User: The target is Peptidase E: MESFVLEKDILYVGGGNTKNLLALWKEWGLDSILRKAWEEGVILAGLSAGAICWFEQGVTDSYGDGLEPINCLGFLKGSNCPHYDGETERRPAYHKLMETNKLHSGIALDDGVAIHYKEKEIHKIVSSRPNAKAYSVSLEKGITERELHAEYLGSE

The starting design is a 64-residue minibinder: RPRSILRRREYREAEVEQDDDFPVILIFSGPVSFSPPDDDGVLVIPLDPSDPPPVLRIRLSDSR

Co-folded model of the target and the binder:
Amino acid sequence: MESFVLEKDILYVGGGNTKNLLALWKEWGLDSILRKAWEEGVILAGLSAGAICWFEQGVTDSYGDGLEPINCLGFLKGSNCPHYDGETERRPAYHKLMETNKLHSGIALDDGVAIHYKEKEIHKIVSSRPNAKAYSVSLEKGITERELHAEYLGSE
Amino acid sequence: RPRSILRRREYREAEVEQDDDFPVILIFSGPVSFSPPDDDGVLVIPLDPSDPPPVLRIRLSDSR
């Protein structure tokens, strides 16, 4: 299993049930293998459930009863919330979970945004939609959202 | 089609380079599709269904 994973150039994790995905990976020790692969130059990539899994925490609907926090692999610091403008409940849930100390501060992104992390830092943010953004979201005295510049790549 | 190169780039691109010294994670909030890399080891990922789409180009390393 390890040599099979380490031979790949890119590992892409699609949408799905984040809870089930992480439980399976931990049962088979794939979490350690994925960290080694990443550190050896395998590009890790993900969408939705497959995006949040690389962070310390994420916002998930995997429990079947609304949006809940989930602890993830922790390769990237903080929390992640995708679909920020695409699913009406995401932004309010992300704020509420952060305000009640159930999630760390983190990165939110609108649909159509892609974030390129180099090592553990954001290197570049791009968007296929002119008004889509990424945000650094933190709790200080209250929720603070700081827009992160995304380079729009669509036709204009 | 040499004459068509007088047209500026009709689509926007972002590039990612695979590097053993700088681990990479790519985070997407919209669906993407993957195709086999081309003869130069470049994977082209359309970021939406427009024509032409904006793309993310991933240059794979020979040193892996």

How does it sit on the target?

Model: All structures and outcomes here are computed, with effects on binding judged from modelled complexes rather than measured. The binder's second strand, Val24 to Phe28, forms backbone hydrogen bonds with target Leu44 and Gly46 on one side and Ile115 and Tyr117 on the other. Its side chains settle among hydrophobic residues, including target Trp38, Trp54 and Phe55.

Around this strand, binder Gln18 hydrogen-bonds to the backbone of target Asp9 and Gly41. Binder Val32 and Phe34 cover the patch at target Ile10 and Tyr12, while binder Pro54 rests against target Ser128 and Leu153. Each round is compared with the parent, the best design so far.

User: What does V32L do to the binder?

Model: V32L reduces predicted binding. The loop valine lies against target Tyr12, whereas the longer leucine meets target Leu47 instead. The tyrosine may be the more useful partner, and valine stays.

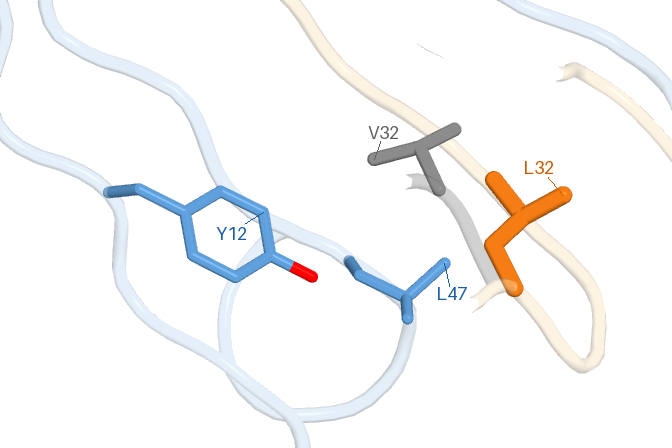
V32L, with the old side chain gray, the new one orange, and target Tyr12 and Leu47 blue. Each close-up shows one of several predicted models, with close polar atoms joined by dashes; the text counts only contacts that most of the models share.

User: And L43V, in the third strand?

Model: L43V comes out ahead in the prediction and becomes the parent. Leucine only grazes target Ile10, but valine sits against it, and the backbone of binder Val32 gains a hydrogen bond to target Tyr12. Valine's compact, beta-branched shape suits strands, which may help it fit.

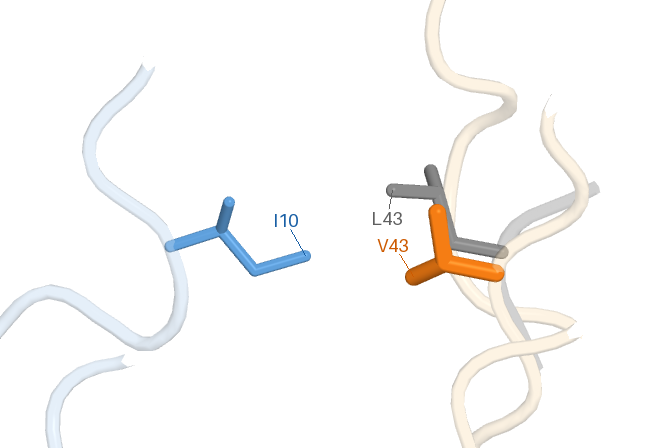
L43V beside target Ile10.

User: What about Q18R, P23I, F34I and P54A together?

Model: That set ranks far lower and is dropped. Binder Arg18 gains a salt bridge to target Asp9, but the pose shifts. Binder residue 23 leaves target Trp38, Glu39 and Glu119 and takes over its neighbour's backbone bond to target Leu44. Binder Ile25 loses target Trp38 and Leu44, and binder residue 34 loses target Ile10. A slipped central strand is a plausible cause, though no single replacement can be blamed.

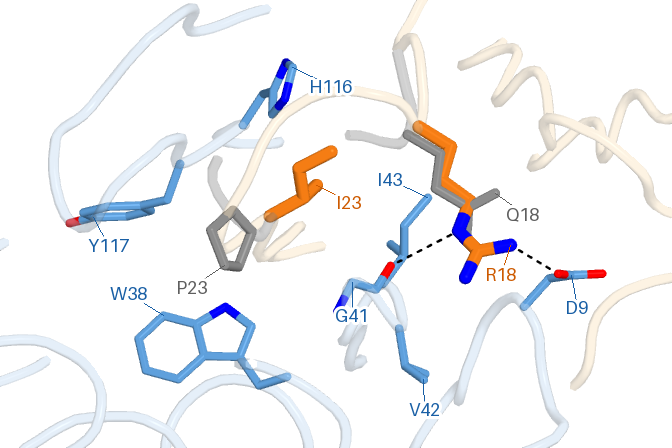
P23I and Q18R among target residues including Asp9, Trp38 and Ile43.

User: How does S35E fare?

Model: Predicted affinity decreases, so serine stays. Neither side chain has a lasting target contact from this loop. The effect may be indirect, since binder Phe28 loses target Leu47 and binder Val32 loses its hydrogen bond to target Tyr12.

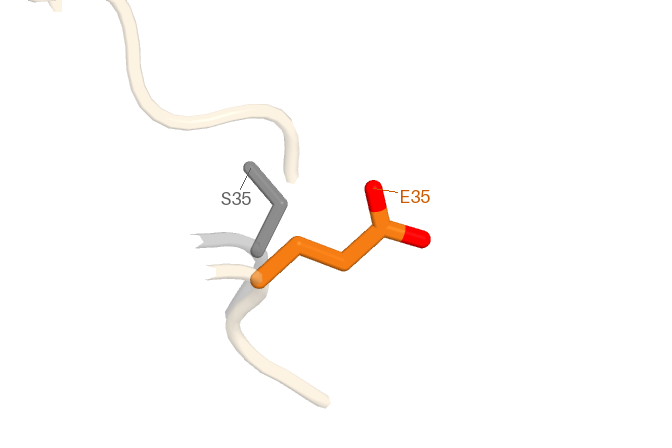
S35E, with no target residue near enough to draw.

User: What happens with I25L, in the central strand?

Model: Predicted binding is essentially unchanged. Leucine loses target Phe75 but keeps Trp38, Leu44, Trp54 and Leu76, along with the backbone bond to target Tyr117. The pocket seems to accept either hydrophobic shape, and the parent keeps isoleucine.

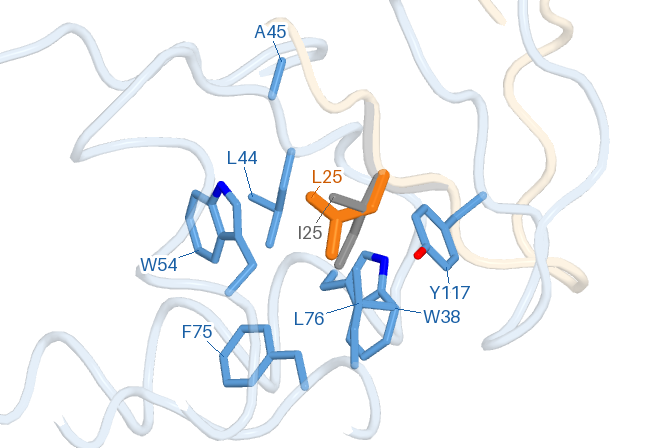
I25L among target residues including Trp38, Trp54, Phe75 and Leu76.

User: And Y11D, Q18R, V24Q and S35D as a group?

Model: They come out far behind in the prediction and are discarded. Binder Arg18 pairs with target Asp9, and binder Gln24 trades contact with target Ile43 for a hydrogen bond to His116. The new aspartates make little or no contact. Elsewhere, backbone hydrogen bonds from binder Ser29 to target His83 and binder Val32 to target Tyr12 disappear. This round cannot separate the replacements' effects.

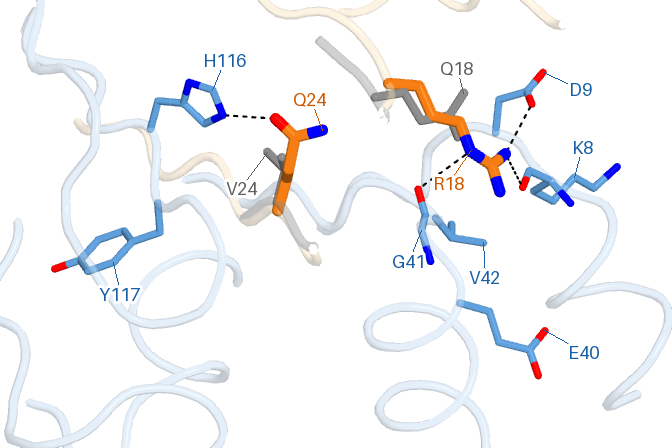
Q18R and V24Q with target residues including Asp9, Gly41 and His116.

User: What about D20P, F22V, P23R and P53N?

Model: Predicted binding is improved, and all four loop replacements enter the parent. Binder Arg23 retains proline's contacts with target Trp38 and Glu39 and adds a salt bridge to Glu119, despite the like charge of target Lys120 nearby. Binder Val22 reaches target Glu119 as well as Lys118, while binder Pro20 and Asn53 only brush the surface. A closer fit around target Glu119 may contribute, but the gain belongs to the group.

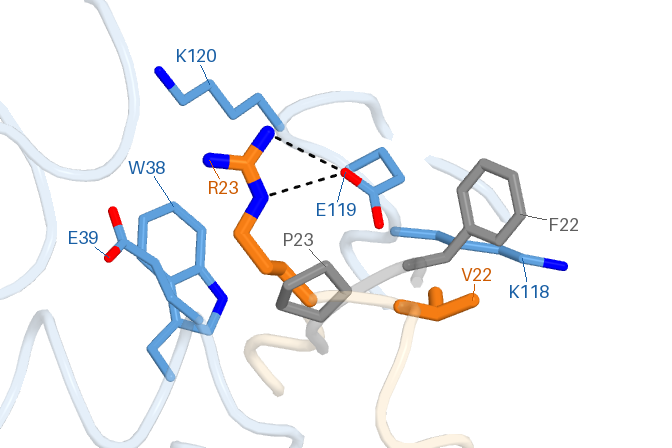
P23R and F22V with target Trp38, Glu39, Lys118, Glu119 and Lys120.

User: What does S33T do?

Model: S33T ranks about level and is not kept. Neither serine nor threonine steadily engages the target here, so the extra methyl group apparently has little to act on.

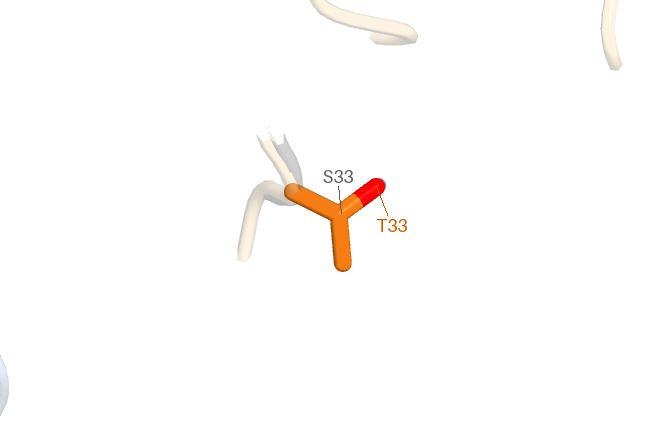
S33T, with no target residue near enough to draw.

User: And Q18R on its own?

Model: Alone, it reduces predicted binding. Arginine keeps glutamine's hydrogen-bond partners, adds the backbone of target Lys8 and forms a salt bridge with Asp9. However, binder Val22 loses target Glu119, and binder Val24 loses its hydrogen bond to target Trp38. Fitting the larger side chain may cost more elsewhere than it gains locally, and glutamine stays.

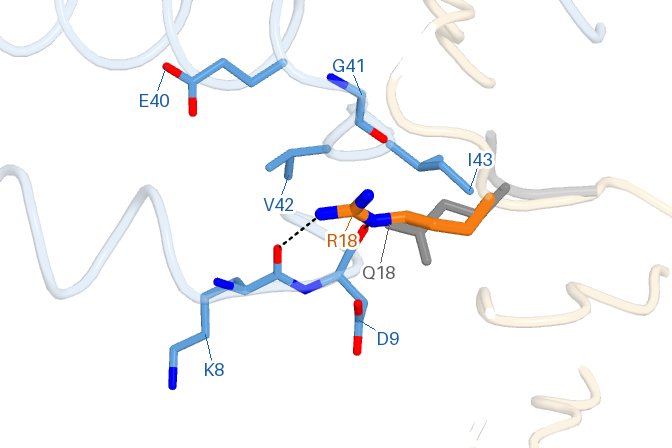
Q18R with target residues including Lys8, Asp9 and Gly41.

User: How about V24Q on its own?

Model: Predicted affinity hardly moves, so valine remains. Glutamine gives up target Ile43 and the bond to Trp38, but hydrogen-bonds to target His116 and lies against Lys118. The backbone pairing with target Leu44 survives, and the exchanges appear to balance.

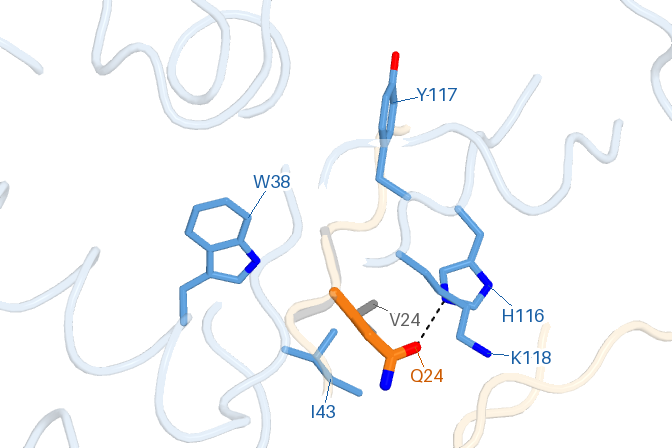
V24Q with target residues including Ile43, His116 and Lys118.

User: What comes of D21N, R23I, L60R and R64K?

Model: Predicted binding is greatly reduced, and the parent stands. Binder Arg64 bonds to the backbone of target Leu6, Glu7 and Lys8 and pairs with Asp9, whereas lysine holds no stable contact. Binder Arg60 gains a salt bridge to target Asp9 but loses leucine's contact with target Ile10. Binder Ile23 keeps the backbone bonds to target Glu119 without the salt bridge, and binder Asn21 stays peripheral. A loosened tail could explain the drop, though it is not tested separately.

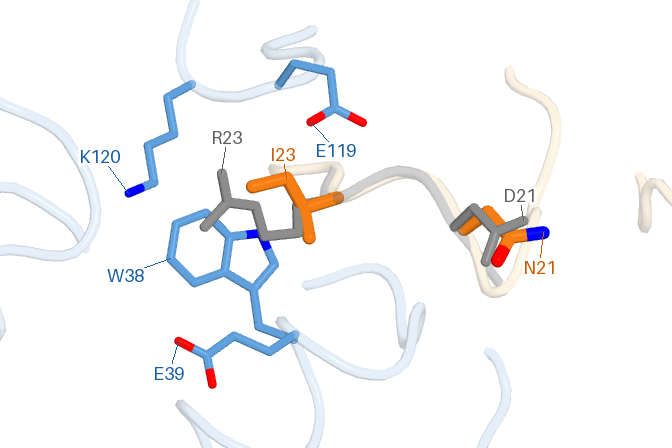
R23I and D21N with target Trp38, Glu39, Glu119 and Lys120.

User: What about P54V?

Model: P54V ranks higher and is carried forward. Valine touches target Ser128 and Leu153 just as proline does, so the local contacts do not explain the gain. Binder Arg12 acquires a salt bridge to target Glu151, perhaps because removing proline's rigid ring lets the binder adjust.

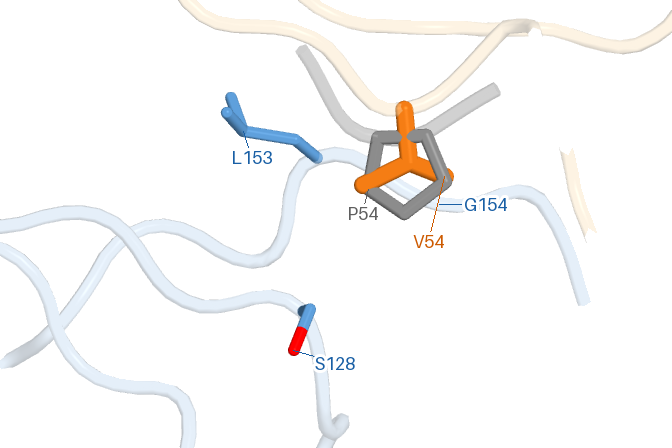
P54V with target Ser128, Leu153 and Gly154.

User: And R12H?

Model: The prediction puts it level with the parent, which keeps arginine. Histidine still lies against target Glu151, with a hydrogen bond in place of the salt bridge. A polar partner seems sufficient here.

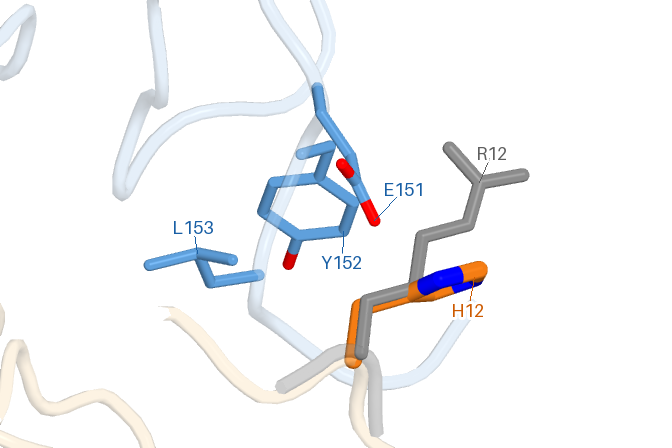
R12H with target Glu151, Tyr152 and Leu153.

User: How does Q18R fare on this parent?

Model: It ranks lower again and is left out. The salt bridge to target Asp9 returns, but binder Arg64 loses its bonds to target Leu6 and Lys8 and its contact with Gly41. In this model, the arginines may compete for the same stretch of target, another case of local gains with losses elsewhere.

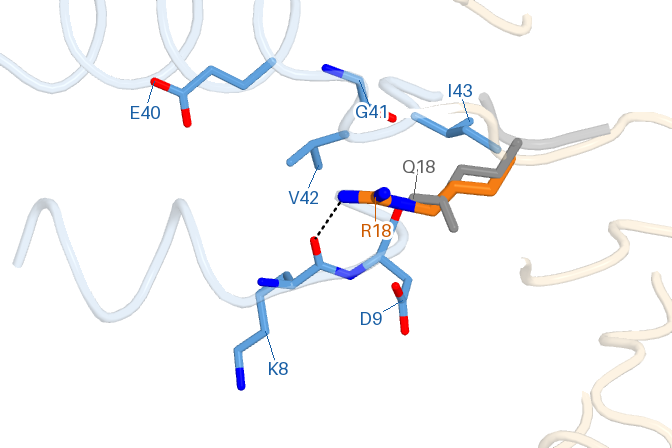
Q18R with target residues including Lys8, Asp9 and Ile43.

User: What does R23M do?

Model: Predicted binding is about the same, and arginine stays. Methionine loses the salt bridge but keeps the backbone bonds to target Glu119 and rests along Trp38, Glu39 and Lys120. This suggests that positive charge is dispensable at this position.

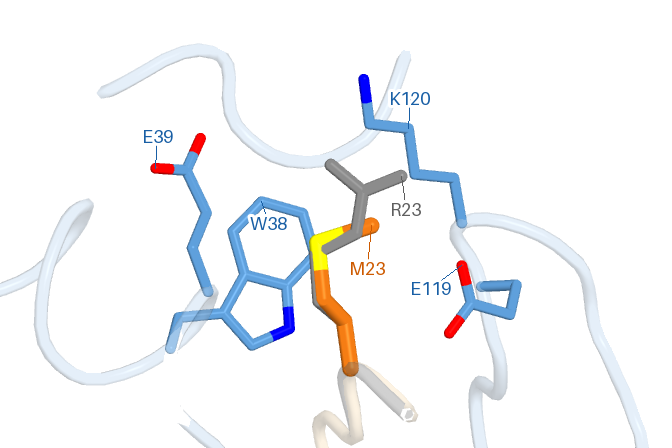
R23M with target Trp38, Glu39, Glu119 and Lys120.

User: And E10Y?

Model: E10Y leaves predicted affinity much as it is and is not adopted. Both side chains merely skim target Gly154 and Ser155, so the aromatic ring seems to find little surface to cover.

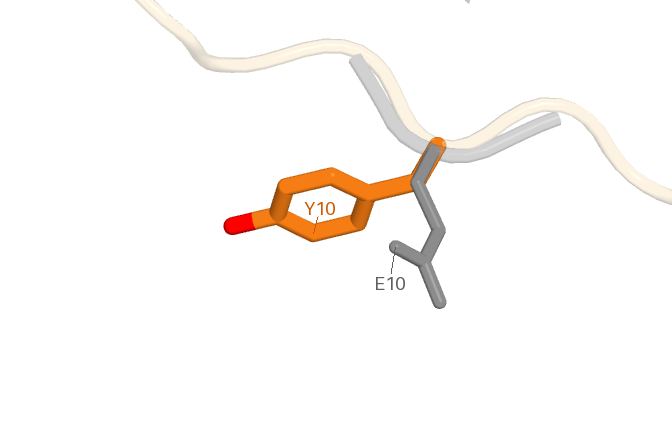
E10Y, with no target residue near enough to draw.

User: What about R12I, P20L, V24L and F28N?

Model: The combination ranks far lower and is set aside. The binder cannot be placed reliably, so its new contacts are unknown. In the parent, binder Phe28 covers target Gly46, Leu47 and Ala114, a nonpolar patch likely to suit asparagine poorly. Isoleucine also cannot pair with target Glu151 as binder Arg12 does. Either could matter, but neither is isolated.

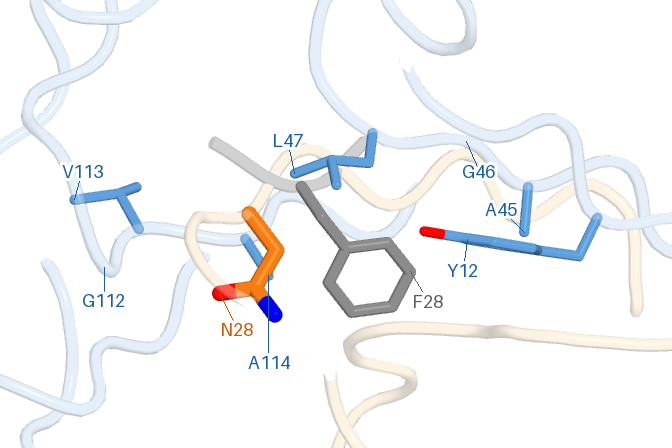
F28N with target residues including Gly46, Leu47 and Ala114.

User: How does Y11D do alone?

Model: Predicted affinity decreases, so tyrosine is retained. Its ring lies against target Gly154 and Ser155, while aspartate only grazes target Glu151. Neighbouring binder Arg12 also loses its salt bridge to that glutamate. Lost packing and repulsion between the acids are both plausible reasons.

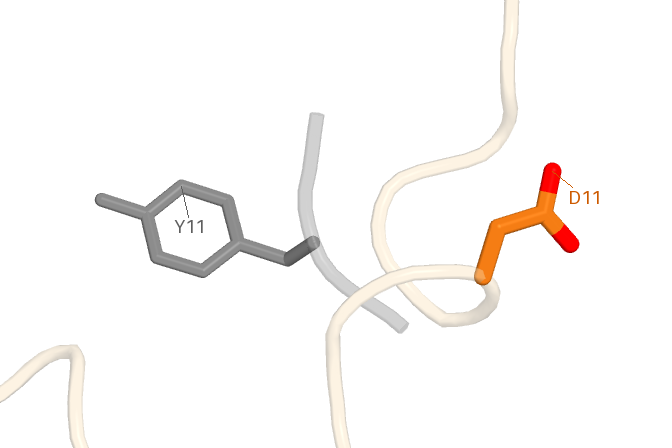
Y11D, with the old binder laid onto the new pose and no target residue near enough to draw.

User: And R12K, D19H, V43L and D48E?

Model: They come out behind in the prediction and are not kept. Binder Lys12 touches target Glu151 and Leu153 without arginine's salt bridge, while binder His19 and Glu48 stay marginal. Binder Leu43 scarcely reaches target Ile10, and binder Phe34 loses that residue too. This agrees with the earlier preference for valine, although the other replacements may share the cost.

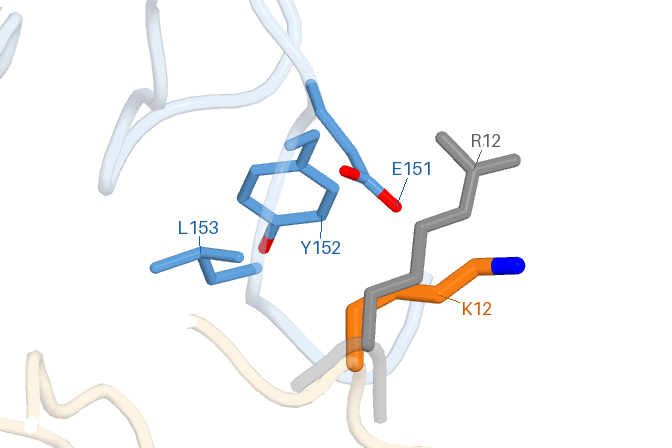
R12K with target Glu151, Tyr152 and Leu153.

User: Which design is best overall?

Model: It carries D20P, F22V, P23R, L43V, P53N and P54V. It ranks far higher than the start, and its interface is predicted with confidence.

Its sequence is: RPRSILRRREYREAEVEQDPDVRVILIFSGPVSFSPPDDDGVVVIPLDPSDPNVVLRIRLSDSR

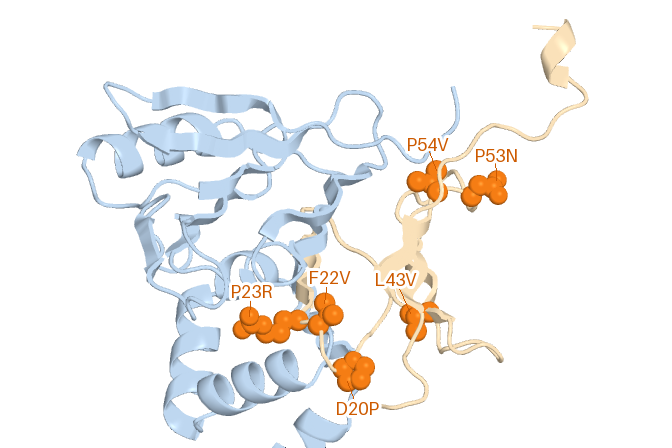
The final complex, with the target pale blue, the binder pale orange and side chains that differ from the start as orange spheres.

User: What does this target want from a binder?

Model: The predictions favor a central binder strand, residues 24 to 28, paired with the target backbone on both sides. It carries hydrophobic side chains: isoleucine or leucine at 25, then Leu26, Ile27 and Phe28. Binder position 24 accepts valine or glutamine, and 23 accepts arginine or methionine, both bonded through the backbone to target Glu119.

Around that core, they favor binder Val32, Phe34 and Val43 over target Tyr12 and Ile10, and binder Val54 against target Ser128 and Leu153. Tyrosine suits binder position 11, with arginine or histidine at 12 facing target Glu151. Binder Gln18, Leu60 and Arg64 hold the region around target Asp9.

They disfavor Q18R, V32L, S35E and Y11D individually, as well as combinations that displace the strand or detach the tail. A new salt bridge, like that of binder Arg18, should be weighed against the contacts lost elsewhere in the modelled interface.